The target is a Trichome birefringence-like C-terminal domain-containing protein from Mesangiospermae.

Target sequence: MSVEHAYKRAIETVFQWIQSDVNRTKTQIYFRTFAPVHFRGGDWKSGGTCHLETLPELDSSLMPSETWTQFKIFNEVFSSTSLLSQSGAFELQVLNITRMSSRRKDGHASLYYLPPGIGPAPMHRQDCSHWCLPGVPDSWNELLYALFLKRELRS

Starting minibinder: RRRFRRRVFRLLRRLIRRIDRAAHDLGGRQIFDDGVVILIDDDGVVRVALATFDDDDDFYFYIYIVRS

Folding the sequences together gives this model.
């Protein structure tokens, strides 16, 4: 099974769970979009690194110009779910953090994810997938709160 | 409202820390954050559904309940 097909199945599974198990009159539902990785010179298993990335990406020409495949898959599944289950349709708000987070190549733990006194990690085993705390995920939480307040003011 | 705002922030920060811990608890396997469904009930209970893949393309689905 391709990664793209598996991701589609995962989104379908979560939507089916929402329709069957969630009281949608009492629950606000958000989809926080995927968090990008920032491996350079390889991927996670071929020695990719991010420890030299010390600044956000400020040059918009270096940003991806195309819509990520994950967005295409999410939109396909959500449209199909809404159409197929008109009586079970649900409102979902998208917290789109992916593009803003893709600028934050400096936001990952890199070599420094191990406990004090044990680290740093080996040069070829960097964490360019997860984030420092405090850091970029705090921005995601601030945006989520803003969406929550916006909905509260409408009600 | 300010107390509810602070409570939601604390719960969401705990959630992020639990996702990071789960990634490391899988024995150092690389786990990718492919998106998160967040449910906020009208009483302030936060639930999170995470679908993710590891570095062998194995699929994982997690549901976390975060209490204030």
């Amino acid at each position: 099974m391709s990664v793209e097909h598996a991701y589609k199945r995962a989104i379908e599974t979560v939507f089916q769970w929402i329709q069957s198990d969630v009281n949608r009159t009492k629950t606000q539902i958000y989809f926080r979009t995927f968090a990008p990785v920032h491996f350079r010179g390889g991927d996670w298993k071929s020695g990719g690194t991010c420890h030299l990335e010390t600044l956000p990406e400020l040059d918009s020409s270096l940003m991806p110009s195309e819509t990520w495949t994950q967005f295409k898959i999410f939109n396909e599944v959500f449209s199909s779910t809404s159409l197929l289950s008109q009586s079970g349709a649900f409102e979902l708000q998208v917290l789109n953090i992916t593009r803003m987070s893709s600028r934050r190549k400096d936001g990952h733990a890199s070599l420094y994810y191990l406990p004090p006194g044990i680290g740093p990690a080996p040069m070829h085993r960097q964490d360019c997938s997860h984030w420092c705390l405090p850091g970029v995920p705090d921005s995601w939480n601030e945006l989520l709160y803003a969406l929550f307040l916006k909905r509260e003011l409408r009600s | 409202r300010r107390r509810f705002r602070r409570r939601v922030f604390r719960l969401l920060r705990r959630l992020i820390r639990r996702i990071d811990r789960a990634a490391h608890d899988l024995g150092g396997r690389q786990i990718f954050d492919d998106g998160v469904v967040i449910l906020i009930d009208d009483d302030g209970v936060v639930r999170v559904a995470l679908a993710t893949f590891d570095d062998d393309d194995d699929f994982y689905f997690y549901i976390y309940i975060v209490r204030s």

All structures and binding outcomes here are computed predictions, not measurements.

The first design makes two replacements in the starting binder, R5H and Q30G. R5, on the binder's helix, rests against the target's Y145, while the loop residue Q30 touches the target's W44 and hydrogen bonds to S129. Predicted binding afterward is about the same. H5 hydrogen bonds to Y145 through a backbone group and meets F148, L149 and E152. G30 only grazes W44, but the binder's R29 now leans on that ring, which may compensate. The starting binder remains the template, the best design so far and the base for the next.

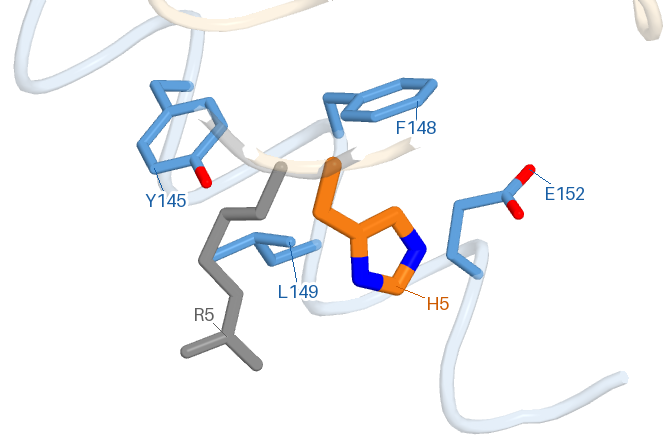
R5H beside the target's Y145, F148, L149 and E152, with the old binder overlaid on the new pose, the old side chain gray, the new one orange and target residues blue. Dashes in these pictures mark polar contacts in a single prediction; only those that persist from model to model count as bonds in the text.

D42E lengthens an acidic loop residue that lies against the target's K26 and shares a backbone hydrogen bond with it. The variant is predicted to associate as readily as the template. E42 keeps both contacts and adds a salt bridge to K26, while the binder's D41 loses its hydrogen bond to the target's T27. The gain and loss may cancel, and D42 stays.

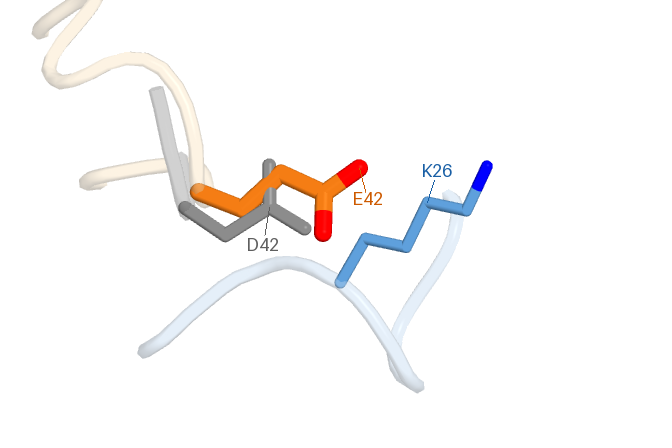
D42E next to the target's K26.

Next come R13Y, V36W and I40Q. The helix residue R13 forms a salt bridge with the target's D138. V36 and I40, on the binder's first strand, pair through their backbones with the target's R32 and Q28. V36 also touches R32, and I40 sits against Y30 and F148. For this trio, predicted binding is far lower, and the design is dropped. The complex cannot be modelled reliably, so the new contacts are unknown. A bulky tryptophan could crowd the paired strands, or a polar glutamine could suit the aromatic patch poorly, but no replacement can be singled out.

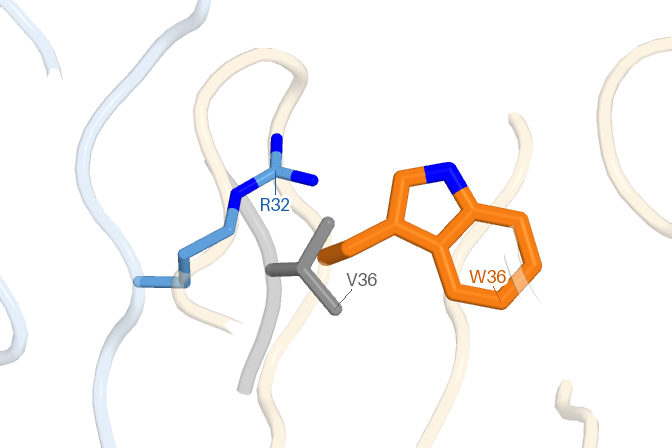
V36W near the target's R32, with the variant overlaid on the template's pose.

A51S adds a hydroxyl on the binder's second strand, where alanine just brushes the target's A10. With this replacement, the modelled association seems to hold. S51 is only in light contact with the target's Y7 and A10, probably too small a change to matter. The template is unchanged.

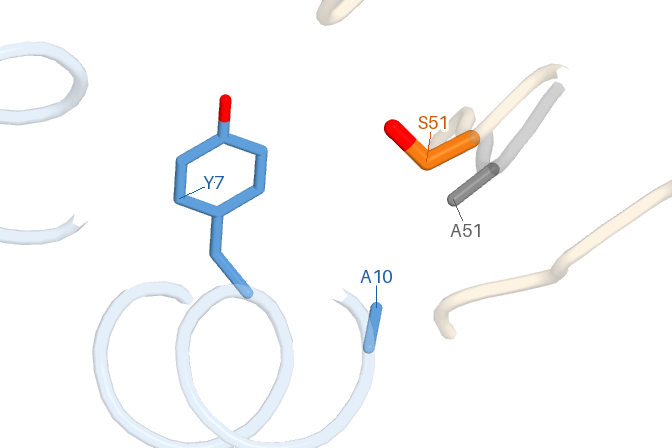
A51S beside the target's Y7 and A10.

L12M, R13F and V36L are tried together. On the helix, L12 contacts the target's N141 and L144 and R13 pairs with D138, while V36 lies along the target's R32. Binding is predicted to be about the same. M12 still touches L144 and makes a backbone hydrogen bond with N141, F13 rests on D138 without a charge pair, and L36 preserves the contacts with R32. The salt bridge at position 13 therefore looks dispensable in this setting. None of these replacements is kept.

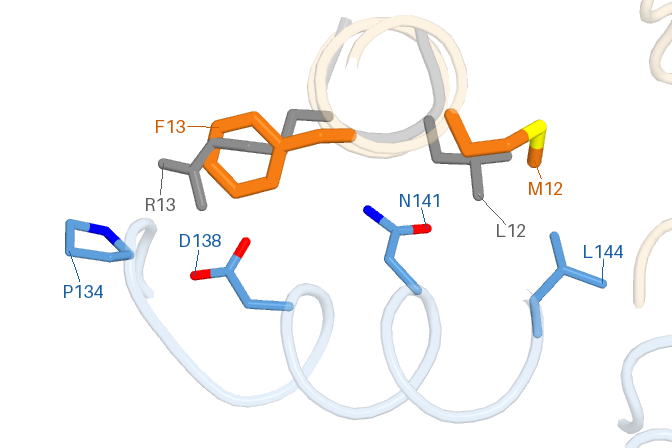
L12M and R13F with the target's P134, D138, N141 and L144.

Another design combines L12G, R13F and D55G. These remove the leucine against the target's N141 and L144, the arginine paired with D138, and a loop aspartate that touches W44. This variant is expected to bind about as readily as the template. Neither glycine holds a lasting contact. F13 takes over the target's L133 and P137 from the binder's I16, and the binder's D20 gains a hydrogen bond to H130. These new contacts may offset the lost side chains, and the template stands.

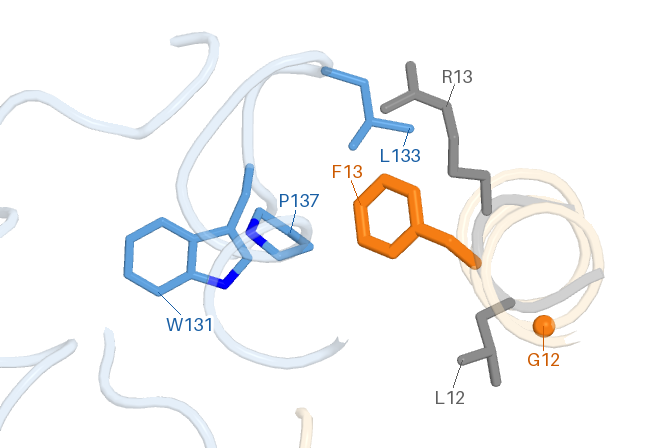
R13F and L12G with the target's W131, L133 and P137, the old binder overlaid on the new pose.

L12I changes the branching of the side chain that meets the target's N141 and L144. It comes with F53Y, on the second strand, where phenylalanine lies against the target's A6 and Y7. For this pair, computed binding is steady. I12 keeps only L144, and Y53 shifts to V3. Neither original set of contacts appears essential, but nothing is gained and the pair is set aside.

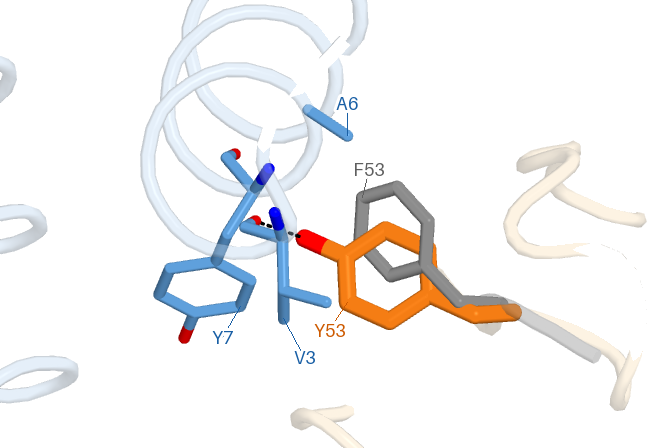
F53Y near the target's V3, A6 and Y7.

L39Y places a larger, aromatic side chain on the first strand, where leucine nestles among the target's W17, V22 and T27. With L39Y, the predicted association deteriorates, and L39 is retained. No dependable bound structure emerges to show why. A plausible reason is that this largely hydrophobic pocket fits leucine but lacks room for a rigid ring and its hydroxyl.

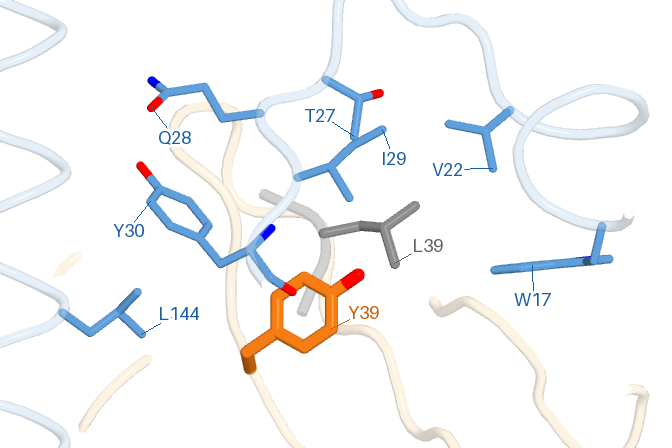
L39Y among the target's W17, V22, T27, Q28, I29, Y30 and L144, with the variant overlaid on the template's pose.

F9R, D34Q and F53R touch three parts of the binder. F9, on the helix, contacts the target's N141, E142 and Y145. D34, on the first strand, lies against the target's Y7 with a backbone hydrogen bond, and F53 meets A6 and Y7. Predicted binding after these replacements is stronger, and this design becomes the template. R9 forms a salt bridge with E142 while staying against Y145. Q34 keeps the Y7 contacts and adds a hydrogen bond to the target's Q70, whereas R53 only skims V3. The new polar pairings are plausible contributors, though the credit belongs to the three replacements as a group.

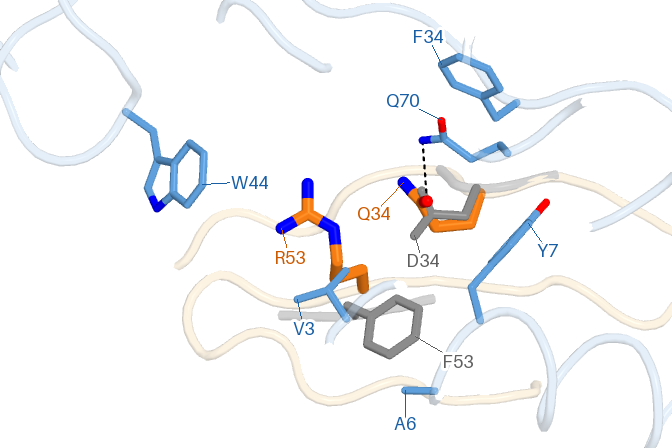
D34Q and F53R with the target's V3, A6, Y7, F34, W44 and Q70.

I31L and F32Q sit where a binder loop enters the first strand. I31 has a backbone hydrogen bond with the target's H130, and F32 touches V37, W44 and S129 on the target. The variant is predicted to associate as readily as the template. L31 keeps the hydrogen bond, and Q32 still reaches V37 and W44, suggesting that an aromatic ring is not required there. Neither replacement carries forward.

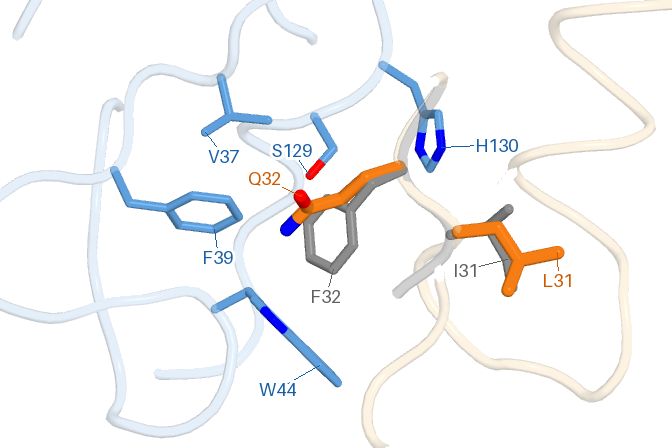
F32Q and I31L with the target's V37, F39, W44, S129 and H130.

F4N and D42Q alter a helix residue that rests on the target's F148 and E152 and the loop residue paired with K26. For these two, predicted binding is level with the template, which is retained. N4 makes no persistent contact, and the binder's R1 loses a salt bridge to E152, so this end of the helix seems to contribute little. Q42 keeps the backbone bond to K26, which needs no charged side chain.

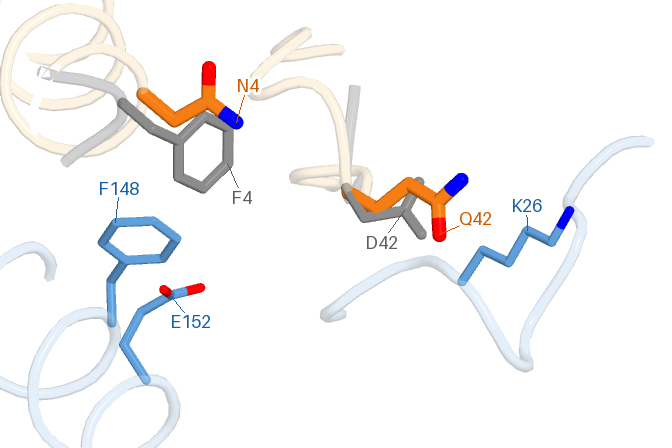
D42Q and F4N with the target's K26, F148 and E152.

I63V shortens a residue on the third strand that touched the target's W17 in the starting binder but has no stable contact in the current template. With I63V, the modelled association appears to hold. Valine also stays clear of the target, which probably explains the lack of effect. I63 stays.

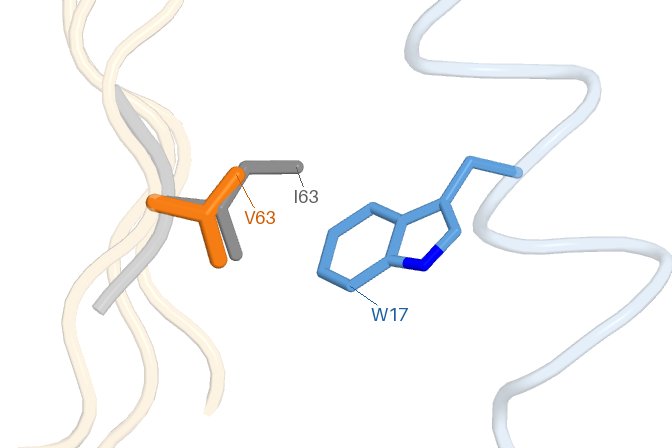
I63V and the target's W17.

Q30T puts a shorter polar residue in place of the loop glutamine that touches the target's W44 and hydrogen bonds to S129. Binding is computed to be about the same, so the template keeps Q30. T30 retains W44 but loses the S129 bond. Together with the earlier glycine design, this suggests that the bond is optional.

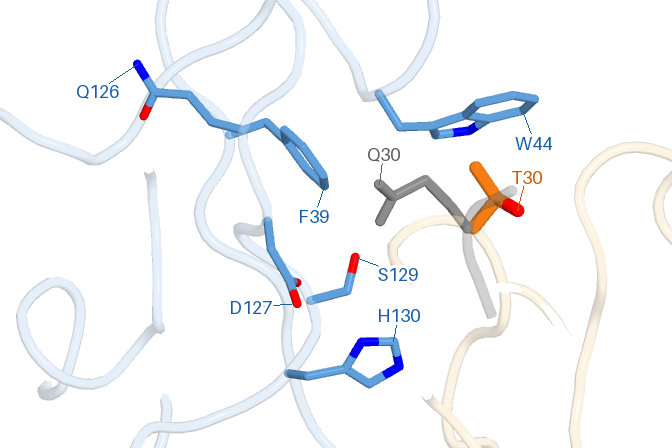
Q30T among the target's F39, W44, Q126, D127, S129 and H130.

A51I enlarges the second-strand alanine, which has no consistent target contact in this template. The variant is predicted to associate more readily and becomes the new template. I51 reaches the target's V14, while the binder's A49 gains contact with W17 and its F61 with T13. The likely reason is that isoleucine fills space between the binder's sheet and this target helix, offering hydrophobic bulk that alanine and serine lack.

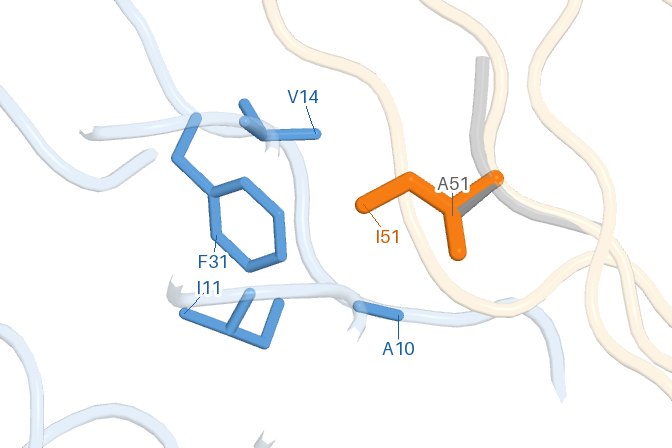
A51I beside the target's A10, I11, V14 and F31.

A23M and V36A enlarge one side chain and trim another. A23, on the helix, has a backbone hydrogen bond with the target's H130, and V36 meets the target's R32 through both backbone and side chain. For this pair, predicted binding is higher, and both replacements join the template. M23 lies against H130 in place of the hydrogen bond, and A36 keeps only its backbone pairing. The binder's V37 trades the target's F31 for I18, and I51 and F61 lose contact with V14. Methionine may cover the histidine ring better, or alanine may let the strand settle differently, but their effects cannot be separated.

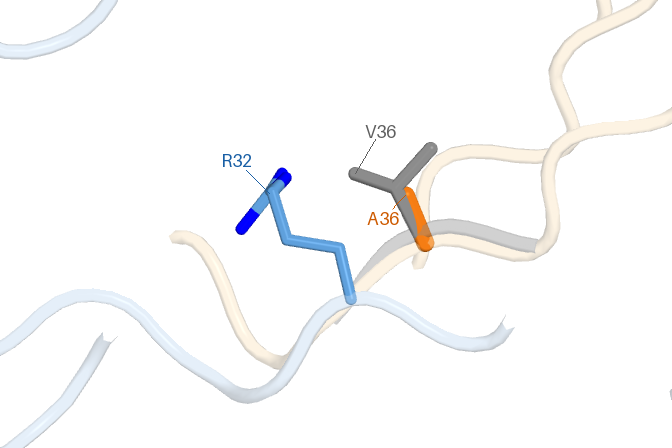
V36A next to the target's R32.

I16R, I31D and D42E put charged residues at three sites. I16, on the helix, contacts the target's P137 and N141, while I31 and D42 make backbone hydrogen bonds with H130 and K26. With these replacements, the predicted association holds, and the template is unchanged. R16 keeps its predecessor's contacts, and both backbone bonds survive. R16 also comes near the target's positive R32, and the binder's D20 near the negative D138. The contacts do not explain why these like charges carry no evident cost.

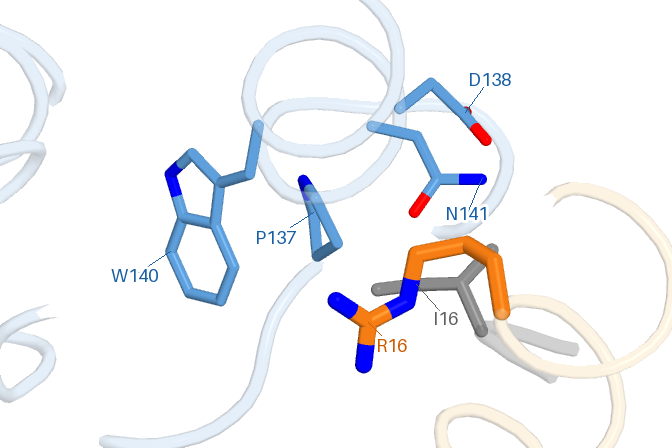
I16R with the target's P137, D138, W140 and N141.

The best design overall is the starting binder with F9R, A23M, D34Q, V36A, A51I and F53R. It is predicted to bind far better than the start, with a confidently modelled interface.

Final minibinder: RRRFRRRVRRLLRRLIRRIDRAMHDLGGRQIFDQGAVILIDDDGVVRVALITRDDDDDFYFYIYIVRS

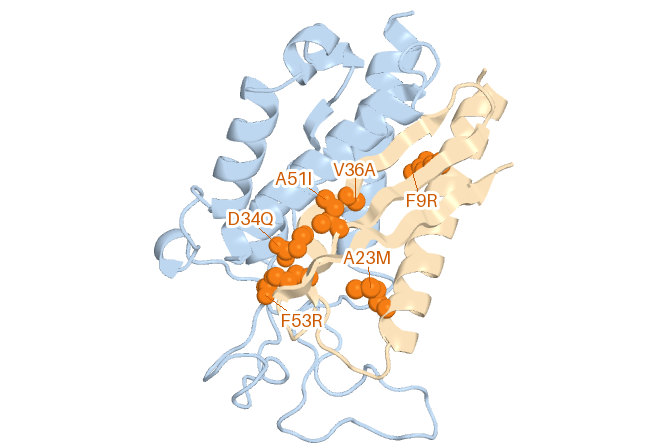
The whole final complex, with the target pale blue, the binder pale orange and the side chains that differ from the start shown as orange spheres.

The predictions favor a binder whose strand pairs with the target's backbone, with positions 36, 38, 40 and 42 bonding to R32, Y30, Q28 and K26. Along that strand, they favor medium-sized hydrophobic side chains: valine at 37 against the target's V14 and I18, leucine at 39 against W17, V22, T27 and I29, and isoleucines at 38 and 40 against L144, Y30 and F148. Positions 37 and 38 were never varied, so their role rests on contacts alone. Isoleucine at 51 is the one replacement predicted to help by itself, although its V14 contact does not persist in the final model.

Other preferences come as groups. Arginine at 9, glutamine at 34 and arginine at 53 are favored together. In the final model, R9 rests on the target's Y145 without its earlier salt bridge, and Q34 bonds to Y7 and Q70. Methionine at 23, against H130, is favored alongside a small alanine at 36. Binder positions 4, 5, 12, 16, 30, 31, 32, 42, 55 and 63 accept the replacements tried with little predicted change, and an added salt bridge is no guarantee of a gain. The things to avoid are tyrosine at 39 and the combination of tyrosine at 13, tryptophan at 36 and glutamine at 40, both of which alter the strand that pairs with the target.